Q: What chemical problem does this site pose?

A: The target, a DUF4145 domain-containing protein from Variovorax, presents a helical surface where greasy and aromatic side chains lie among serines and charged groups. A minibinder has to cover the oily parts without stranding the polar ones. All binding outcomes here are predictions, drawn from computer models of the two proteins together.

Q: The target sequence is: MTDNNLPPLPPIGQDVLYARVVAQFGGPDGLMRHVQARHAEFQSVWGQDSVELGQVLHAHLVVEFFLTEYLKHLFPGLDMDKLGLRYGQKVRMLPTDRSMLSAMVPGLNALGTIRNRLAHVRRVQISKDDVQAIVNVDPYTTLVGFSGSIDLAVATPLEIVLSFAQWAAGSLHSASDPTHERWAFAADPTRAVPGYEHFLPDAPFEGVPGVGRRPGLTG

The starting binder is: SERLKAIKKQFIITMFELKKIYKKNKVLSKSQTEFLMIPFMLIFLGLIPRVEDEEGITEEDDEDVEVEVESEEQAEDMKAFNDFFKRMRKLR

This is the structural model for those sequences.
């Protein structure tokens, strides 16, 4: 009605409307084939396993949460919430030393790739190839192999992703612990802890429980 | 070095004791026990390179450390930890 003075178009009768639609698709069968093809394409996206997608999205969010908390710990002068960094940028901020946190980086990158594929492509299942970087994260596979919380030889790729995410998030959370020095002191067997002197290398002092360090430990 | 050997042995012993607590008491789930193991692994993986840096690089053999084992399972786990230590060192 941009011309303002033109009369309204007459309404199309329902029988005429149907005939015109059918004609656009080359007949009733053509229309049905089109609708069925469009519906199948819709279902290939809508019918994705929402439980599996929800599990991976949740795991990725938890890992990113603890990754962000750890980066705040490393860089207390940065306002991480205002920087608006993407997950991949946060992963690249992790140290490049020989620590557990640097060792997890290829697995963190794989987690991000998996999450993106599940969110943006139709009917993608997680494959063994998708988790190859994860099963090569030595601190992860050593710990879960020892604990037995997952059997990597028979686990599905989804189970591996969720297991790794839990380990990575737990590791980032532990690395943010301000009491880290207490753990480091306790873990060094060359340092005396009252009541635990018998764990020191070499013969311990003649022991009254809780008495003294061994002076002059050699190693 | 002797300090490095002691740290590796202490790690293995600590992990064995944590696993025993789970098996004996059932107070912690397998998942909770693994979560408790994480900070020990984090700390020991930080200590090993720190001691290597402090004491200098010697002609390091890749000799396995040995701790007293109570089962074939522990013997296999000890071997897995020794192999893990070698792999982590080679990543330098």
């Amino acid at each position: 009605m941009t011309d303002n003075n033109l009369p309204p178009l007459p309404p199309i009768g329902q029988d005429v409307l149907y005939a015109r639609v059918v004609a656009q698709f080359g007949g009733p069968d053509g229309l049905m084939r089109h609708v069925q093809a469009r519906h199948a394409e819709f279902q290939s996206v809508w019918g994705q396993d929402s439980v599996e997608l929800g599990q991976v999205l949740h795991a990725h969010l938890v890992v990113e949460f603890f990754l962000t908390e750890y980066l705040k710990h490393l860089f207390p002068g940065l306002d991480m919430d205002k920087l608006g960094l993407r997950y991949g940028q946060k992963v690249r901020m992790l140290p490049t030393d020989r620590s557990m946190l640097s060792a997890m980086v290829p697995g963190l990158n794989a987690l991000g790739t998996i999450r993106n594929r599940l969110a943006h492509v139709r009917r993608v299942q997680i494959s063994k190839d998708d988790v190859q970087a994860i099963v090569n994260v030595d601190p992860y596979t050593t710990l879960v192999g020892f604990s037995g919380s997952i059997d990597l030889a028979v686990a599905t790729p989804l189970e591996i992703v969720l297991s790794f995410a839990q380990w990575a998030a737990g590791s980032l959370h532990s690395a943010s612990d301000p009491t880290h020095e207490r753990w480091a002191f306790a873990a060094d067997p060359t340092r005396a802890v009252p009541g635990y002197e018998h764990f020191l290398p070499d013969a311990p002092f003649e022991g009254v429980p809780g008495v003294g360090r061994r002076p002059g430990l050699t190693g | 070095s002797e300090r490095l050997k002691a740290i590796k042995k202490q790690f293995i012993i600590t992990m064995f004791e944590l696993k025993k607590i789970y098996k004996k008491n059932k107070v912690l789930s397998k998942s909770q026990t693994e979560f408790l193991m994480i900070p020990f692994m984090l700390i020991f993986l930080g200590l090993i390179p720190r001691v290597e840096d402090e004491e200098g690089i010697t002609e390091e053999d890749d000799e396995d450390v040995e701790v007293e084992v109570e089962s074939e399972e522990q013997a296999e786990d000890m071997k897995a930890f020794n192999d893990f230590f070698k792999r982590m060192r080679k990543l330098r």

How do I tell their residues apart?

A: Here, residues numbered 98 and above are the target's, and lower numbers are the binder's.

Q: The first trial changes glutamate 34 to leucine. What happens?

A: Glu34, in the binder's second helix, packs against Leu143 and Ser147 and hydrogen-bonds to Ser147 and Ser149. Predicted affinity holds about level, so the starting design remains the current lead. Leucine keeps only the Leu143 contact, and its greasiness may offset the lost bonds.

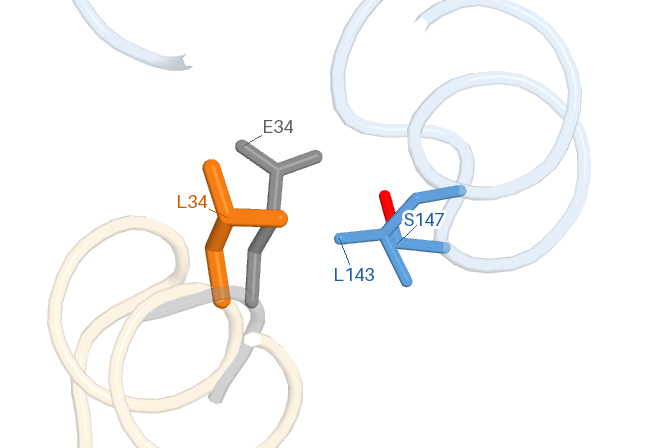
Glutamate 34 to leucine near Leu143 and Ser147, with the old side chain gray, the new one orange and target residues blue. Each close-up shows one of several predicted models, with close polar atoms joined by dashes; a bond that most other predictions lack is treated as absent in the text.

Q: What about arginine 3 to serine with phenylalanine 84 to lysine?

A: Arg3, in the first helix, grazes Thr190, while Phe84, in the third, rests on Asp138, Pro139 and Thr142. Predicted affinity falls sharply. No reliable pose emerges; losing the ring's packing is a plausible cause, though the edits are not separated.

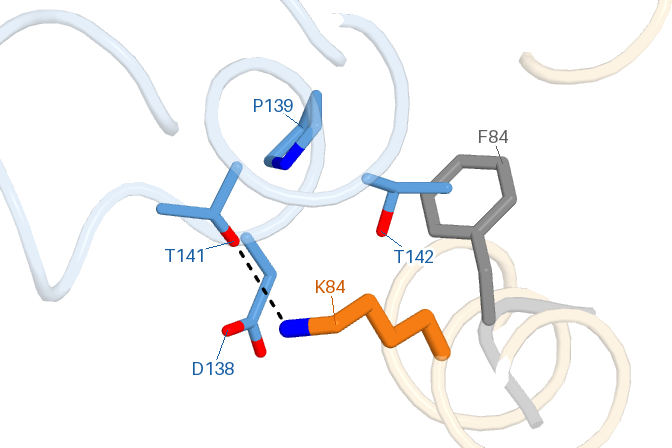
Phenylalanine 84 to lysine beside Asp138, Pro139 and Thr142.

Q: And threonine 33 to isoleucine with proline 39 to lysine?

A: Both lie in the second helix, where Thr33 has no lasting target contact and Pro39 leans on Trp183. The pair brings a steep fall in predicted affinity. The binder's placement becomes uncertain, and neither edit can be singled out.

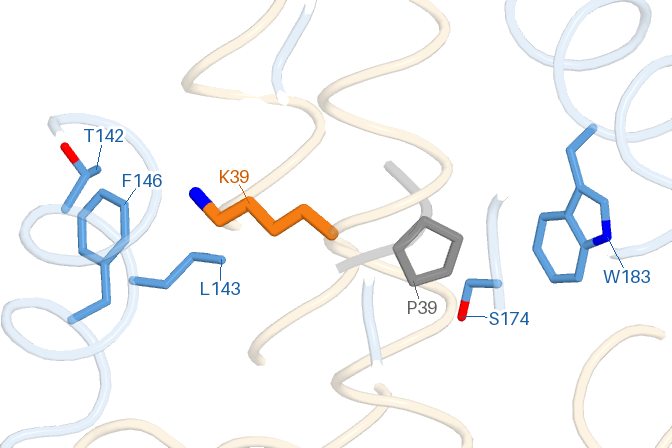
Proline 39 to lysine, with target residues including Ser174 and Trp183.

Q: Next, phenylalanine 16 to glutamine with leucine 91 to alanine?

A: Phe16, in the first helix, packs against Phe146; Leu91, in the third, has no steady target partner. Predicted affinity rises, and both edits enter the current lead. Gln16 only brushes Phe146, and Ala91 brushes Arg98. The binder shifts, perhaps seating better with less bulk, but the contacts do not explain the gain.

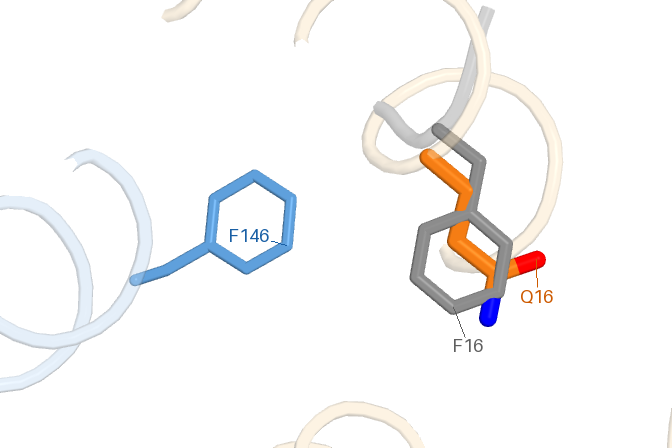
Phenylalanine 16 to glutamine next to Phe146.

Q: How does leucine 47 to lysine fare with phenylalanine 84 to isoleucine?

A: Leu47, in the second helix, touches Asp188, and Phe84 covers Asp138, Pro139 and Thr142. Predicted affinity falls. Ile84 keeps those partners, but Lys47 finds none, and the binder moves, losing contacts with Pro189, Leu143 and Met100. Either edit could be responsible.

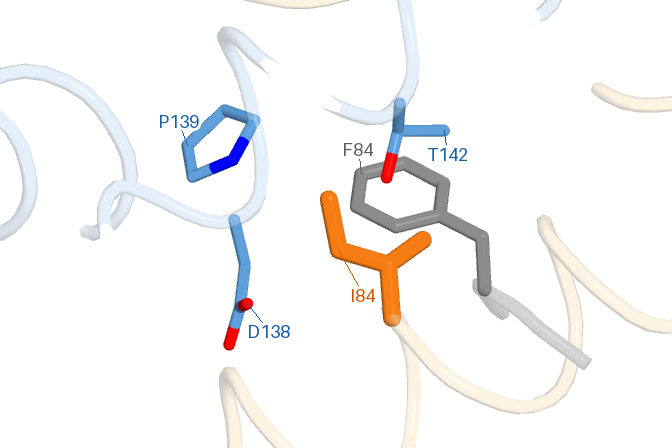
Phenylalanine 84 to isoleucine against Asp138, Pro139 and Thr142.

Q: What does arginine 92 to lysine do?

A: Arg92, at the binder's tip, lies against Arg98. Predicted affinity barely moves, and the current lead stands. Lys92 makes no steady contact, while Pro49 and Glu52 engage Arg98, possibly compensating.

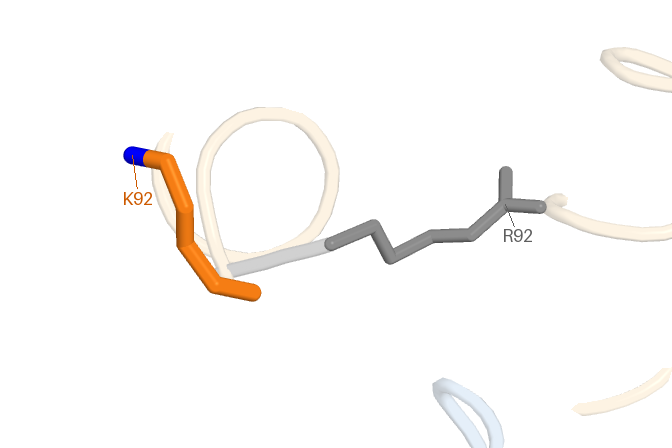
Arginine 92 to lysine, with no target residue near enough to draw.

Q: Leucine 42 to glutamate?

A: Leu42, in the second helix, nestles among Met100, Ser174, Ala175 and His180. Here predicted affinity falls. Glutamate forms a salt bridge with Arg98 but keeps only Met100 and Ala175 as packing partners. The bridge probably cannot repay the cost of taking a charge out of water.

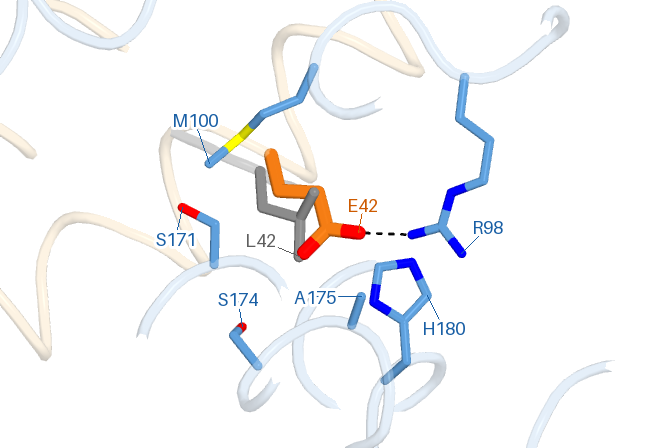
Leucine 42 to glutamate among Arg98, Met100, Ser174, Ala175 and His180.

Q: Glutamate 34 to arginine?

A: Glu34 packs on Leu143 and Ser147 and bonds to Ser147 and Ser149. The edit makes predicted affinity fall. Arginine merely skims Ser149. Since leucine was tolerated, this position may be able to spare its hydrogen bonds only while it still packs on Leu143.

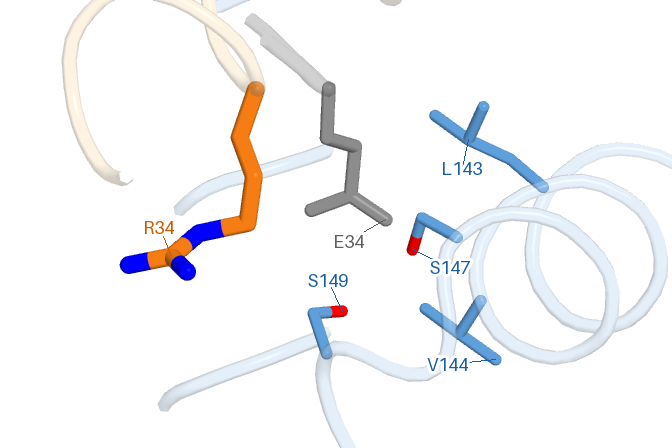
Glutamate 34 to arginine near Leu143, Ser147 and Ser149.

Q: What about proline 39 to lysine alone?

A: In the current lead, Pro39 just grazes Ser174. Predicted affinity rises sharply, and the edit is carried forward. Lys39 packs along Ser174 and Trp183 and forms a salt bridge with Asp177, while Arg50 pairs with Glu181. Lysine likely suits this spot because its carbon chain covers the ring and its tip reaches the acid. Its earlier showing may reflect the accompanying Ile33 or the different background.

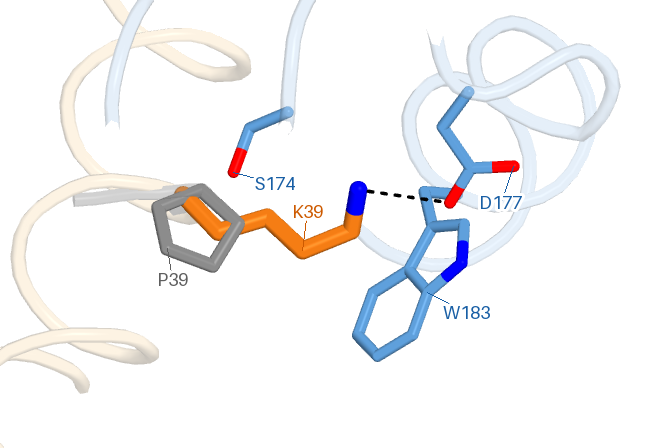
Proline 39 to lysine with Ser174, Asp177 and Trp183.

Q: Glutamine 16 to lysine?

A: Gln16 sits at the fringe of Phe146. Predicted affinity is essentially unchanged, so glutamine stays. Lysine touches the ring just as lightly, suggesting little depends on which polar residue sits here.

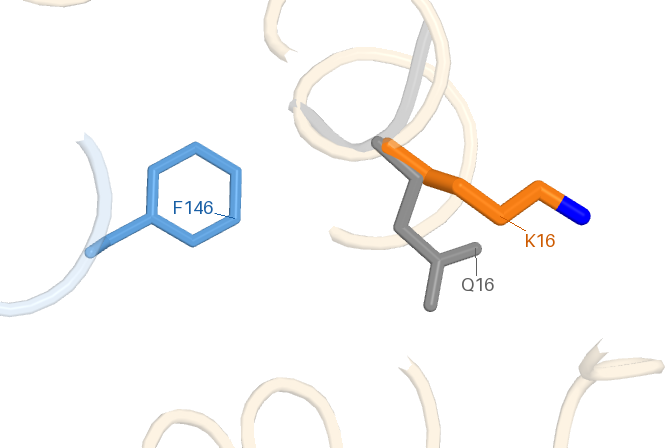
Glutamine 16 to lysine beside Phe146.

Q: Glutamate 34 to histidine with phenylalanine 40 to tyrosine?

A: Glu34 contacts Leu143, Ser147 and Ser149; Phe40, on the same helix, packs against Trp183. A large fall in predicted affinity follows. Tyr40 still meets Trp183, but His34 hardly reaches Leu143 or Ser149, and the binder shifts. That fits the pattern at position 34, although tyrosine may contribute.

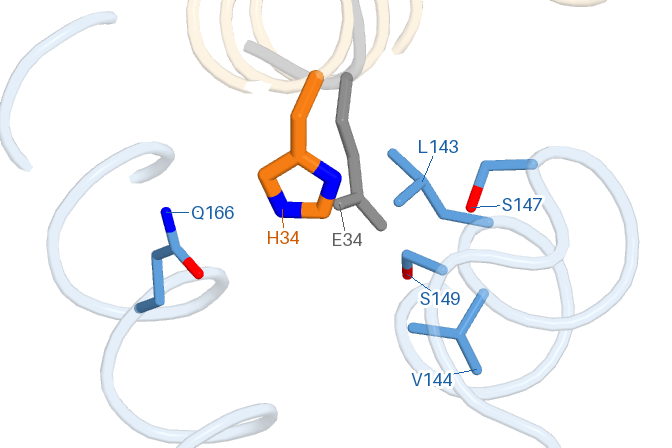
Glutamate 34 to histidine near Leu143, Ser147 and Ser149.

Q: Arginine 3 to lysine with phenylalanine 40 to methionine?

A: Arg3 now forms a salt bridge with Asp188 and a hydrogen bond with Thr190, close to the like-charged Arg191. Phe40 rests on Trp183. Predicted affinity falls a long way. With no dependable pose, the contacts cannot show which edit matters.

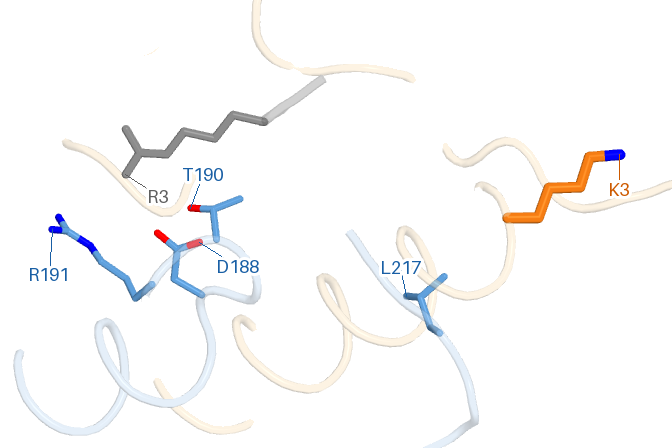
Arginine 3 to lysine, overlaid on the earlier pose near Asp188, Thr190 and Arg191.

Q: Leucine 45 to alanine with phenylalanine 81 to glutamate?

A: Leu45, in the second helix, touches Met100; Phe81, in the third, spans Thr142 and Phe146. Together they make predicted affinity fall heavily. Ala45 still reaches Met100, but Glu81 retains only Phe146. Both edits remove nonpolar surface, which probably weakens the packing.

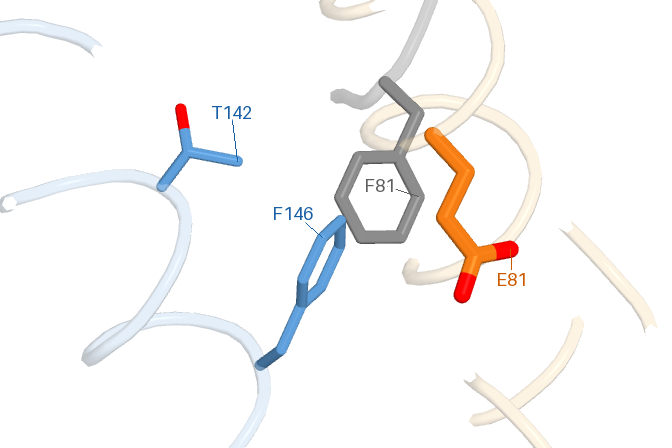
Phenylalanine 81 to glutamate by Thr142 and Phe146.

Q: Methionine 88 to glutamate?

A: Met88, in the third helix, lies on Pro139. Predicted affinity stays about the same, and the edit is not kept. Glu88 gives up that packing and sits near the like-charged Asp138; the contacts do not explain why this is tolerated.

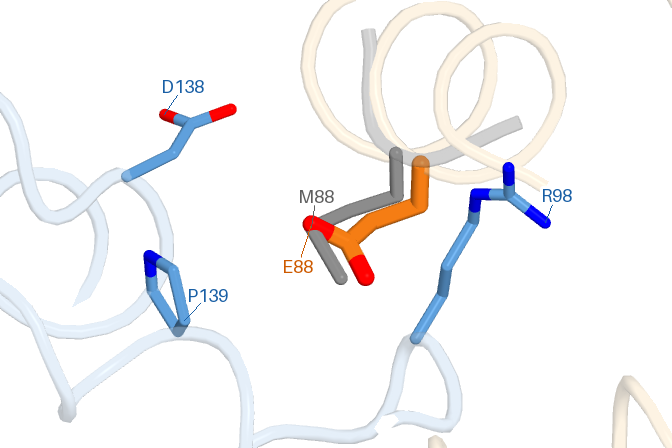
Methionine 88 to glutamate near Arg98, Asp138 and Pro139.

Q: Lysine 9 to valine with proline 49 to asparagine?

A: Lys9, in the first helix, has no steady target contact, and Pro49, in the second, skims Arg98. Little changes in predicted affinity, and neither edit is adopted. Val9 stays unengaged and Asn49 only brushes Arg98 and Ser99, so both positions seem peripheral.

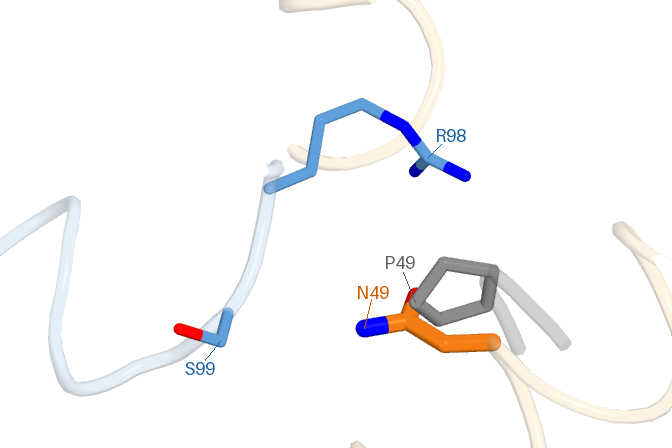
Proline 49 to asparagine beside Arg98 and Ser99.

Q: Isoleucine 7 to glycine?

A: Ile7, in the first helix, packs against Asp188. Predicted affinity falls steeply. The model finds no convincing pose, perhaps because glycine both removes the side chain and loosens the helix.

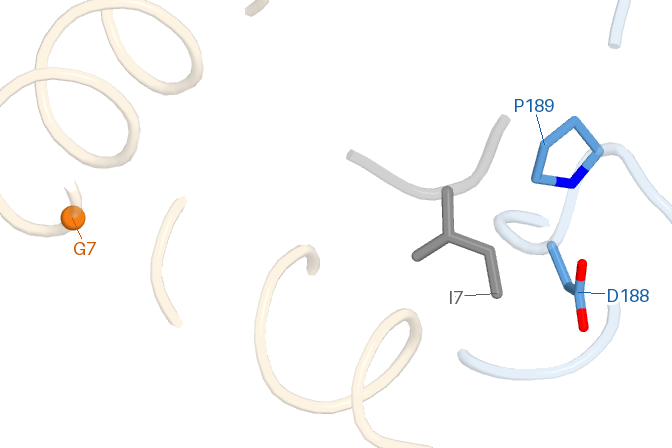
Isoleucine 7 to glycine, overlaid on the earlier pose by Asp188 and Pro189.

Q: And arginine 3 to lysine alone?

A: Arg3 bonds to Asp188 and Thr190, near Arg191. Predicted affinity holds roughly steady, and arginine stays. Lys3 only packs on Thr190, so those bonds appear dispensable. This points to Met40, alone or in combination, as the trouble in the earlier pair.

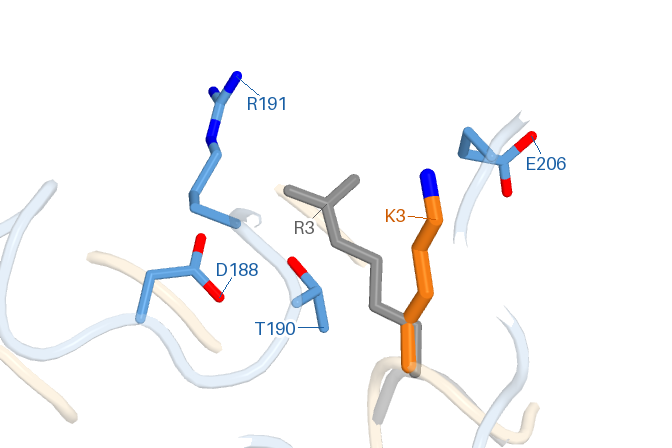
Arginine 3 to lysine near Asp188, Thr190 and Arg191.

Q: Methionine 15 to arginine with phenylalanine 44 to tyrosine?

A: Met15, in the first helix, packs on Phe146, and Phe44, in the second, on Ala187. The result is a large fall in predicted affinity. No trustworthy pose remains. Each edit adds polarity at a nonpolar contact, so either might be the cause.

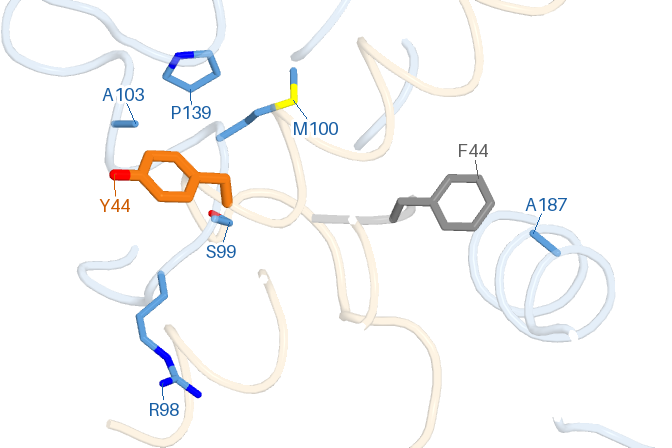
Phenylalanine 44 to tyrosine, overlaid on the earlier pose with target residues including Met100 and Ala187.

Q: Which design is best overall?

A: The one combining phenylalanine 16 to glutamine, leucine 91 to alanine and proline 39 to lysine. Its predicted affinity is far above the start's, with a confidently modelled interface.

Its sequence is: SERLKAIKKQFIITMQELKKIYKKNKVLSKSQTEFLMIKFMLIFLGLIPRVEDEEGITEEDDEDVEVEVESEEQAEDMKAFNDFFKRMRKAR

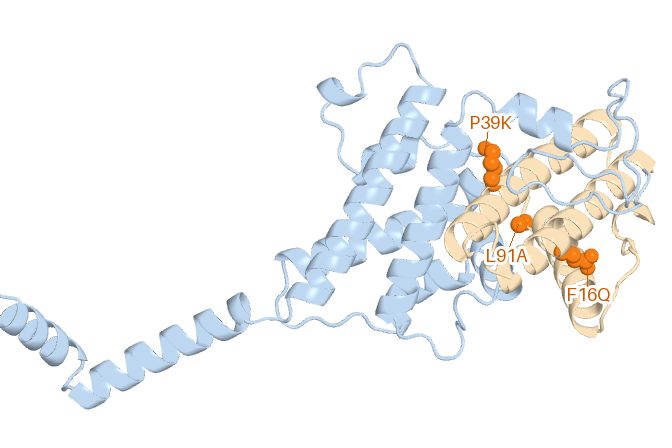
The final complex, with the target pale blue, the binder pale orange and side chains that differ from the start as orange spheres.

Q: What does this target want from a binder?

A: The predictions favor a largely nonpolar second helix, with Leu42 against Met100 and Ala175, Phe40 on Trp183, and the unedited Ile38 and Met41 covering Leu143. They favor lysine at 39, reaching past Trp183 to Asp177, and glutamate or leucine at 34, touching Leu143. Ile7 is worth keeping against Asp188. Met15, Phe44, Leu45, Phe81 and Phe84 also look worth keeping, though they changed only in paired edits.

Positions 9, 16, 49, 88 and 92 tolerate the substitutions tried, as position 3 tolerates lysine. The predictions argue against glutamate at 42, arginine at 34, glycine at 7 and, less certainly, replacing the phenylalanines at 40, 44, 81 and 84.